Engineer: The target is the putative uncharacterized protein F40H6.5 from Caenorhabditis elegans: RMVNFANVMEVGDNITITGHIWQNASESTFNLYVGMDPKYLQSYISIHINMRWATDGIVYNYFWGMWNYQFESYSTRPFSRGLPYVLSVVRGINYYDVYGNGQFIKKFGIIGSVALHQVGAMYGYQQWNIDTVKMN

The starting binder is an antibody Fv: VH: QVQLVQSGAEVKKPGASVKVSCKASGYTFTSSYAMHWVRQAPGQGLEWMGLIDPSGGSTWYAQKFQGRVTMTRDTSTSTVYMELSSLRSEDTAVYYCARGPYDSSWYEGTNWFDPWGQGTLVTVSS VL: EIVLTQSPDFQSVTPKEKVTITCQASQSIGSYLLWYQQKPDQSPKLLIKYASQSFSGVPSRFSGSGSGTDFTLTINSLEAEDAATYYCQQYYSTPPLTFGGGTKVEIK

This is the structural model for those sequences.
């Protein structure tokens, strides 16, 4: 599910998505995009949140035309296959705070050039349903 | 069938510039792929020079070549160009273009090369 | 930038014997390492990605292992057509992407 924001995401803004994870999920992904009308395959990603359901972890990164794996980071997650979830992402000055089911799970730093760009869209995809999207 | 066909061998004097072309066919030139340039001095290994995204013309150069290399593209002919200026004898090499994935759909799917062009020998001698 | 040091520079190996090539990175690169094969007068061809994942169409005698700083390409039973130079490439950090110096393998 893709959502283009009416306005750029400001410091302090919170995006919350809810839904449920497929029983047989292998991956689920949430991205925030640079730009107000991104061409999502080539567009820069301010935060990439990738659930790998074969492990207990979440992978975080950026995309700047190439993946740069030196910025790859990890957390555990409070989510399970076949269950409902709530994911919240809060914009800070040069970071995101990520919450799962109300629990703080990650502070993800926004590196220099990414921190200067305007975030204008989200895209959540792969093996989960996104039932609601709420900003602020 | 994806092909990358490069321009012919060149002989240059020190201080000159060279412009090598790479014509792509068999895929959508401006979608999901960037063109990289990699050189190989005689009897030596491989050295990455940089890349160009043909859809917007954005470039990323290795620091070693900053200020000497320019990469451009012509979308109407599906061709990428690499120009190297202020040539020295150590720039004598085979220059390859190589296609690499360039989108966010595959997390582990960027920064490798398939296919490569046939190579262009550039000889720099006085 | 990340320097990759390959060892050995050259091997002459009897057919059917095992070939082992190493690649050492100047810093940890996780598993973000590729192996290429370059036969004489040909362009490089991708063999292994993510340190150990075989690319499509690559014979099973080729395998990769390692993580962090130390990586190995193994040819379990050398065939005549495997005479080539082998390169590692890191894709952990860019720009630049960097290659090892190469290991030339010849048939004895």
């Amino acid at each position: 599910r893709m959502v283009n924001f009416a306005n750029v995401m400001e410091v302090g803004d919170n995006i919350t998505i809810t839904g449920h994870i497929w029983q047989n999920a292998s991956e689920s992904t949430f991205n925030l995009y640079v730009g107000m009308d991104p061409k999502y395959l080539q567009s820069y990603i301010s935060i990439h949140i990738n659930m790998r359901w074969a492990t207990d972890g979440i992978v975080y990164n950026y995309f700047w035309g190439m993946w740069n794996y030196q910025f790859e980071s990890y957390s555990t997650r409070p989510f399970s296959r076949g269950l409902p979830y709530v994911l919240s992402v809060v914009r800070g000055i040069n970071y995101y705070d990520v919450y799962g089911n109300g629990q703080f799970i990650k502070k993800f730093g926004i590196i220099g050039s990414v921190a200067l760009h305007q975030v204008g869209a989200m895209y959540g995809y792969q093996q989960w349903n996104i039932d609601t999207v709420k900003m602020n | 069938q994806v092909q990358l066909v490069q321009s012919g061998a060149e002989v240059k004097k020190p201080g000159a510039s060279v412009k090598v072309s790479c014509k792509a066919s068999g895929y959508t030139f401006t979608s999901s792929y960037a063109m990289h340039w990699v050189r190989q001095a005689p009897g030596q290994g491989l050295e990455w020079m940089g890349l160009i995204d043909p859809s917007g013309g954005s470039t990323w150069y290795a620091q070693k070549f900053q200020g000497r290399v320019t990469m451009t593209r012509d979308t109407s002919t599906s061709t990428v160009y690499m120009e190297l200026s202020s040539l020295r004898s150590e720039d004598t090499a085979v220059y390859y273009c190589a296609r690499g994935p360039y989108d966010s759909s595959w997390y582990e799917g960027t920064n490798w090369f398939d296919p490569w062009g046939q190579g262009t020998l550039v000889t720099v001698s006085s | 930038e990340i320097v990759l040091t390959q060892s050995p520079d050259f091997q002459s190996v009897t057919p059917k014997e095992k070939v082992t090539i190493t690649c050492q990175a100047s810093q940890s690169i996780g598993s973000y390492l590729l192996w290429y094969q370059q036969k004489p007068d040909q362009s490089p061809k991708l063999l292994i990605k993510y340190a150990s994942q075989s690319f499509s169409g690559v014979p099973s005698r080729f395998s990769g292992s390692g993580s962090g700083t130390d990586f190995t390409l193994t040819i379990n039973s050398l065939e005549a057509e495997d005479a080539a130079t082998y390169y590692c490439q890191q894709y952990y950090s860019t720009p630049p992407l960097t290659f090892g110096g190469g290991t030339k393998v010849e048939i004895k």

How does it sit?

Analyst: All structures and changes in binding here are predicted, not measured. Numbering runs sequentially along each chain.

The Fv gathers around the target loop from Y62 to E72. VH L51 and W60 and VL T94 rest against target M66, while VL Y32, Y91 and Y92 surround target Y69. From CDR-H3, VH Y107 nestles among target H48, V59, W67 and Y69 and hydrogen-bonds to N61 and E72. VH S104 bonds to a second target loop, at the backbone of Y40 and L41.

Engineer: What does the first round, VH H36A+S55Y+W106R, do?

Analyst: It is about level by the score, so the start remains the reference, the design to beat. VH Y55 gains contact with target K39. VH R106 keeps the tryptophan's hydrogen bond to target W67, which uses the binder's backbone and so can survive a side-chain swap. VH position 36 has no steady target contact either way.

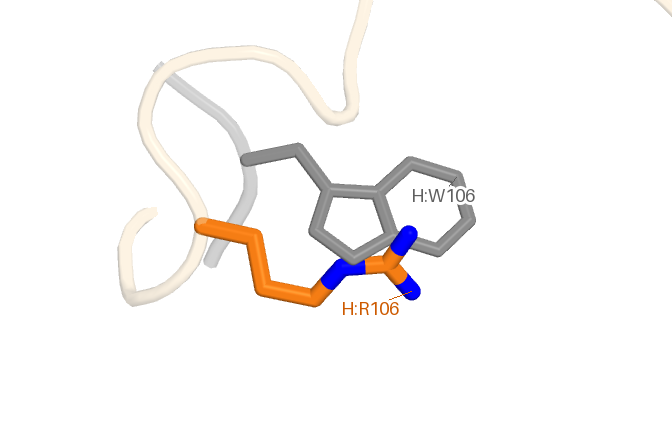
VH W106R, with the old side chain gray and the new one orange; target residues, blue in close-ups, are too distant to appear here. In every panel, a dashed line is a polar contact in that particular model; the description keeps to bonds found in a majority of the models.

Engineer: And VH H36A+S104L?

Analyst: That is expected to be a far weaker binder, and it cannot be placed reliably on the target. Leucine lacks the hydroxyl that bonds to the backbone of target Y40 and L41. That loss may matter, although the mutation is not tested alone.

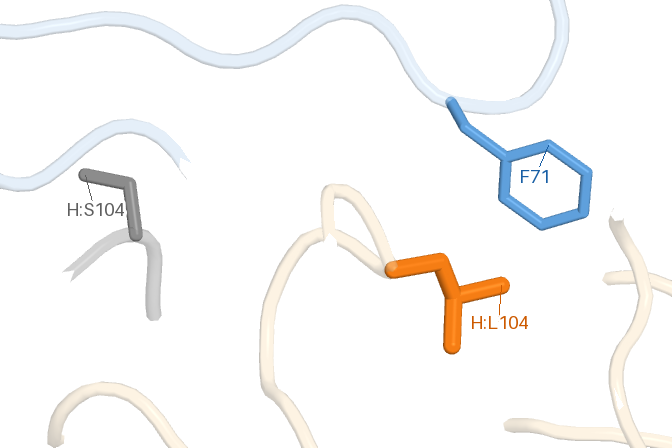
VH S104L near target F71, with the old binder laid onto the new pose.

Engineer: What about VH T110F with VL Y32L+Y92L?

Analyst: It is far inferior by the score, with no dependable pose. In the reference, VH T110 bonds to the backbone of target W67, both VL tyrosines lie against target Y69, and VL Y32 bonds to target E72. Losing those rings and hydroxyls plausibly hurts, but the effects cannot be separated.

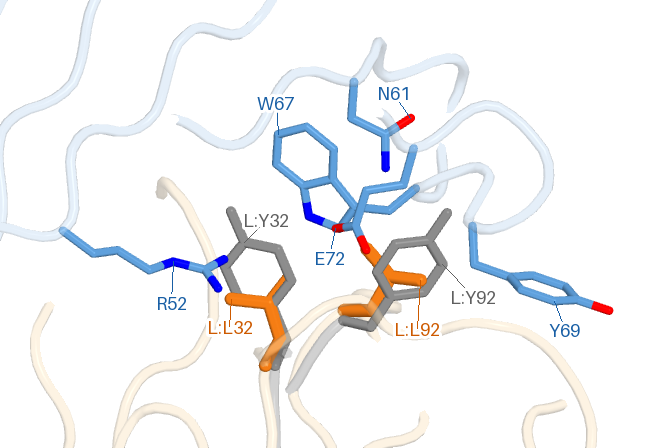
VL Y32L+Y92L with target R52, N61, W67, Y69 and E72, the old binder laid onto the new pose.

Engineer: How does VH H36A+N111Y fare?

Analyst: Predicted binding is essentially unchanged. VH Y111 preserves the asparagine's contact with target M66 and its bond to the W67 backbone, and adds packing against target W67 and Y69. The ring apparently fits without bringing a clear benefit.

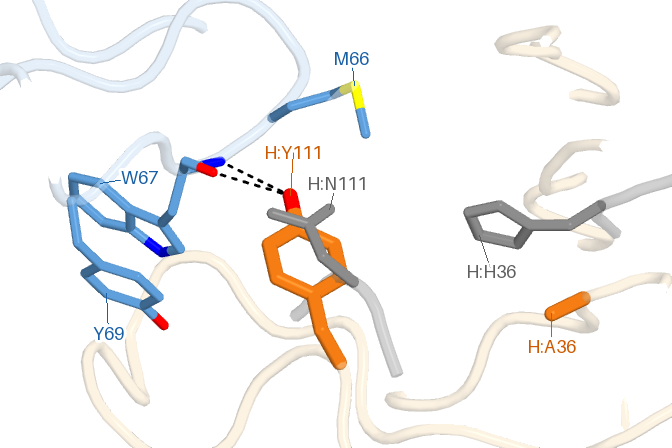
VH H36A+N111Y with target M66, W67 and Y69.

Engineer: And VH H36A+S55Y+S104T+W106R?

Analyst: Slightly superior by the score, it becomes the reference. It differs from the first round only by VH S104T. Threonine keeps a hydroxyl bonded to the target Y40 backbone and gains packing against target L41 and I45, so its extra methyl may supply the small edge. VH Y55 lies against target K39 and Q42, while VH R106 only grazes target W67.

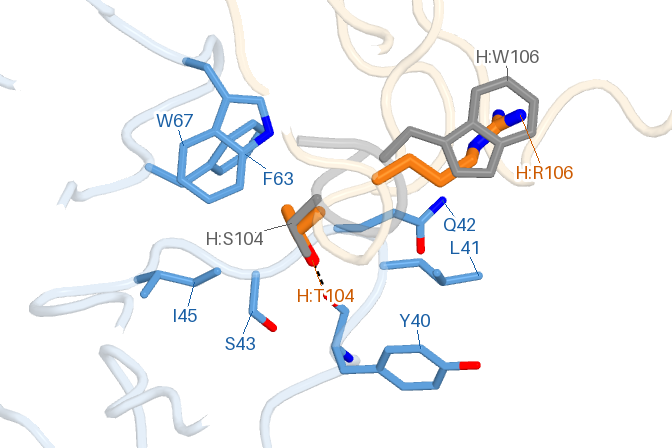
VH S104T+W106R with target Y40, L41, I45, F63 and W67.

Engineer: From there, what does VH Y107D with VL T94V do?

Analyst: A much weaker binder is expected, and its placement is uncertain. Aspartate cannot fill the tyrosine's space and would bring negative charge near target E72. That seems the likelier cause, though the valine could also disturb the contacts of VL T94 with target M66 and N68.

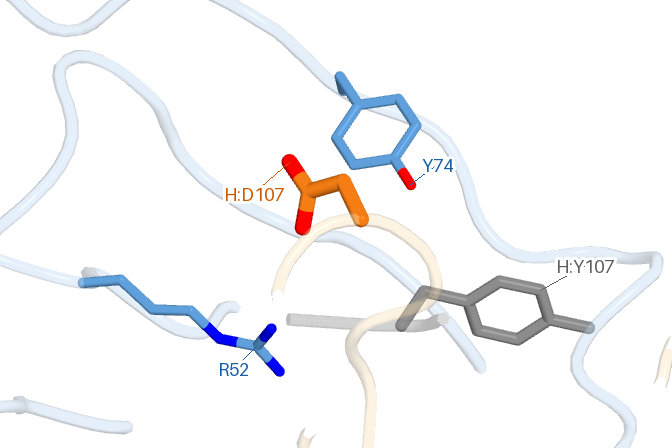
VH Y107D with target R52 and Y74, the old binder laid onto the new pose.

Engineer: What about VH D103S+T104S with VL G30R?

Analyst: By the score it is far inferior, and no trustworthy pose emerges. Beforehand, VH D103 only brushes target L41 and W67, and VL G30 has no steady contact. VH position 104 simply returns to serine, so the contacts do not explain the drop.

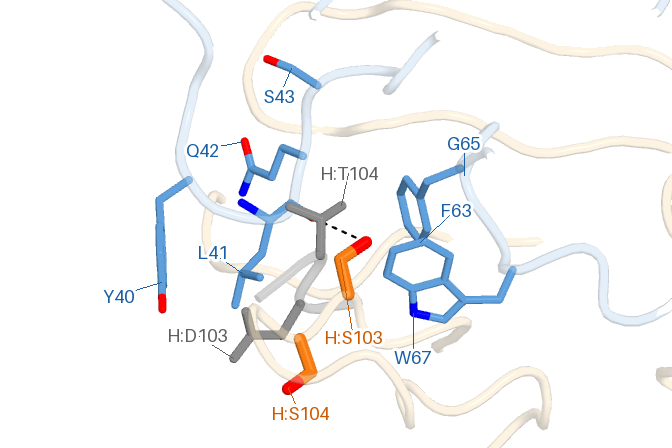
VH D103S+T104S with target Y40, L41, Q42, F63 and W67.

Engineer: And VH T104S with VL G30R+Q53K?

Analyst: That roughly ties with the reference, which stays. VL R30 forms a salt bridge with target E72, VH S104 gives up the threonine's packing against target L41 and I45, and VL K53 finds no steady partner. Since VH T104S and VL G30R are tolerated here, suspicion for the previous round falls on VH D103S.

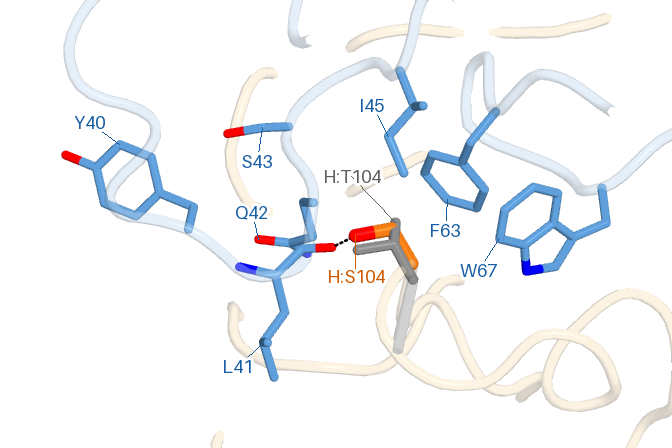
VH T104S with target Y40, L41, I45 and F63.

Engineer: How about VH T110F with VL Y92V?

Analyst: It is expected to be a far weaker binder, without a reliable pose. Phenylalanine removes the hydroxyl of VH T110, which in this reference bonds to target Y69. Valine removes the ring lying against target Y69 and Q70. Both designs that alter these positions change them together, so either could be responsible.

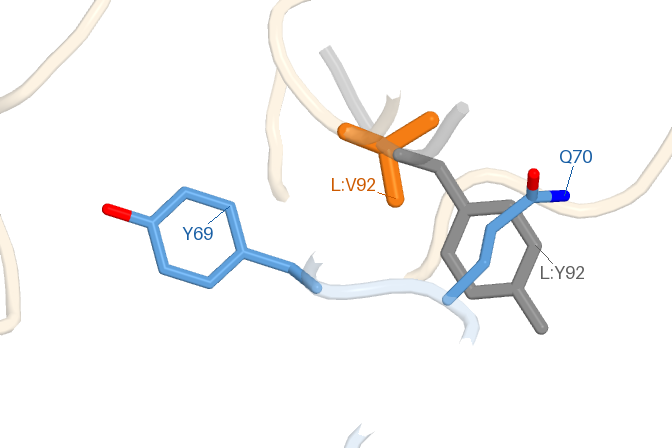
VL Y92V with target Y69 and Q70.

Engineer: What comes of VH T104S with VL G30R+P95Y?

Analyst: This is expected to be a stronger binder, and all three mutations enter the reference. VL R30 pairs with target E72 and hydrogen-bonds to Y74, despite the like charge of target R52 nearby. VH S104 bonds to the backbone of target Y40 and L41.

Having VL P95Y instead of Q53K is all that separates this from the earlier tie. Yet the proline only grazes target M66, and the tyrosine has no steady contact. Replacing proline may let CDR-L3 settle differently, as neighbouring VL T94 now packs against target N68.

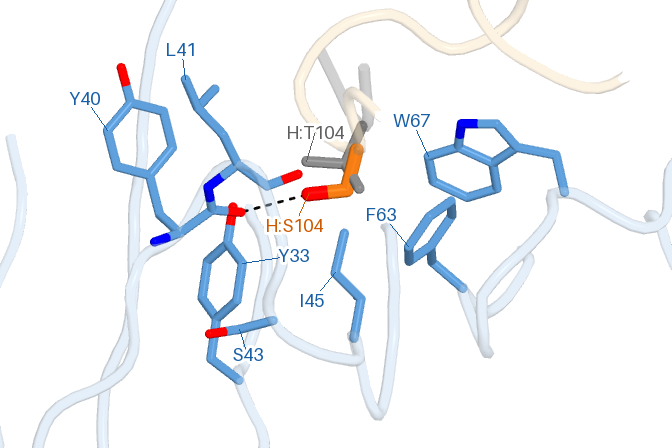
VH T104S with target Y33, Y40, L41, I45 and F63.

Engineer: And VH S104W alone?

Analyst: The score hardly moves, so serine stays. Tryptophan trades the bonds to target Y40 and L41 for one to the K39 backbone, and spreads against target residues including Y33, I45, F63 and Y123. Packing may repay the lost bonds. Bulk alone therefore cannot explain the earlier leucine result.

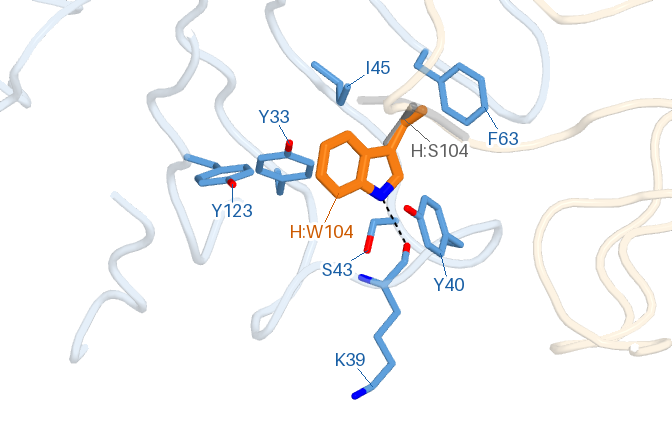
VH S104W with target Y33, K39, I45, F63 and Y123.

Engineer: What does VH D53N+S58R do?

Analyst: Expected binding stays about the same. VH N53, like the aspartate, only skims target Q42. The longer VH R58 rests against target Y44, which serine scarcely reaches, but the pair is not carried forward.

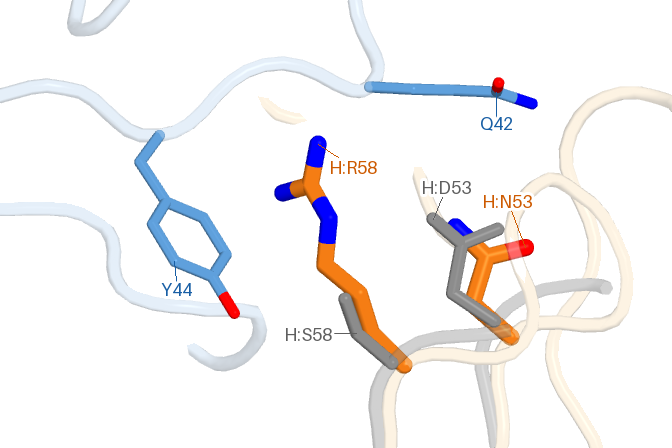
VH D53N+S58R with target Q42 and Y44.

Engineer: And VH D53N+S58R with VL Q53K?

Analyst: Again it is level by the score, and the reference stands. VH N53 now hydrogen-bonds to target Q42 and VH R58 to target Y44, while VL K53 has no steady contact. Added hydrogen bonds do not guarantee a gain.

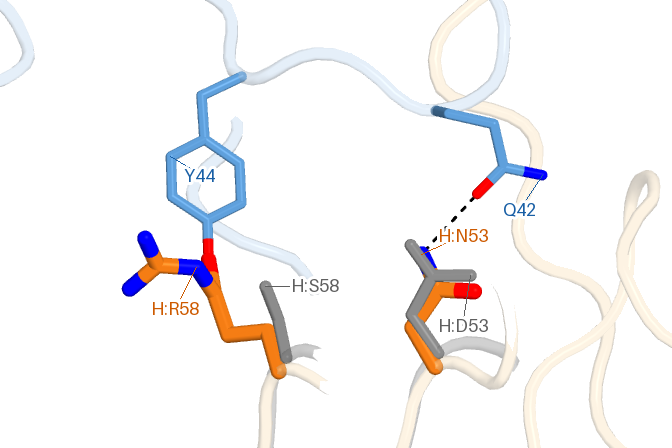
VH D53N+S58R beside target Q42 and Y44.

Engineer: What about VH D53N by itself?

Analyst: It is superior by the score and becomes the reference. A glancing contact with target Q42 turns into a hydrogen bond, and the VH S31 backbone bonds to Q42 too. An amide can both donate and accept, which may suit glutamine better than a carboxylate does. The previous round also has the asparagine's bond, so VH S58R appears to cancel the benefit, for reasons the contacts leave unclear.

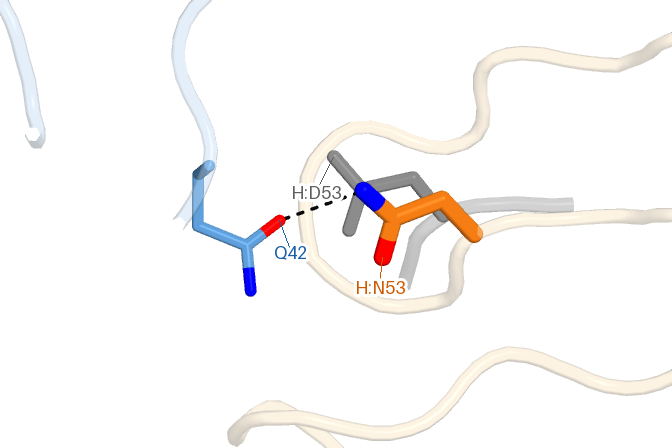
VH D53N with target Q42.

Engineer: Which design is best overall?

Analyst: The one carrying VH H36A+D53N+S55Y+W106R and VL G30R+P95Y: VH: QVQLVQSGAEVKKPGASVKVSCKASGYTFTSSYAMAWVRQAPGQGLEWMGLINPYGGSTWYAQKFQGRVTMTRDTSTSTVYMELSSLRSEDTAVYYCARGPYDSSRYEGTNWFDPWGQGTLVTVSS VL: EIVLTQSPDFQSVTPKEKVTITCQASQSIRSYLLWYQQKPDQSPKLLIKYASQSFSGVPSRFSGSGSGTDFTLTINSLEAEDAATYYCQQYYSTYPLTFGGGTKVEIK

It is expected to be a far stronger binder than the start, with moderate confidence in the modelled interface. In this complex, VL Y95 rests against target F71.

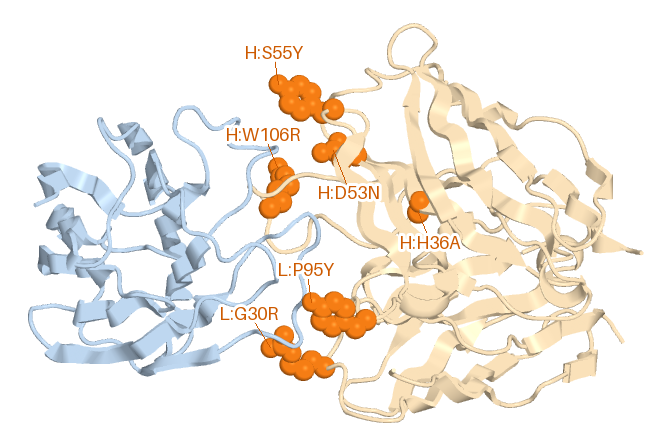
The whole final complex, with the target pale blue, the binder pale orange and side chains that differ from the start as orange spheres.

Engineer: So what does this target want?

Analyst: The predictions favor aromatic and nonpolar cover over target M66, W67 and Y69, from VH L51, W60 and Y107 and VL Y32, Y91 and Y92, with VH T110 and N111 bonding to the target backbone. Around that core, they favor an amide at VH 53 for target Q42 and, in combination, tyrosine at VL 95 and arginine at VL 30 facing target E72. VH 104 accepts serine, threonine or tryptophan, each able to donate a hydrogen bond to the target backbone.

They argue against adding VH S58R to D53N. They also disfavor designs containing VH S104L, VH D103S, VH Y107D with VL T94V, or VH T110F with loss of VL Y92, though each of those warnings rests on mutations made together.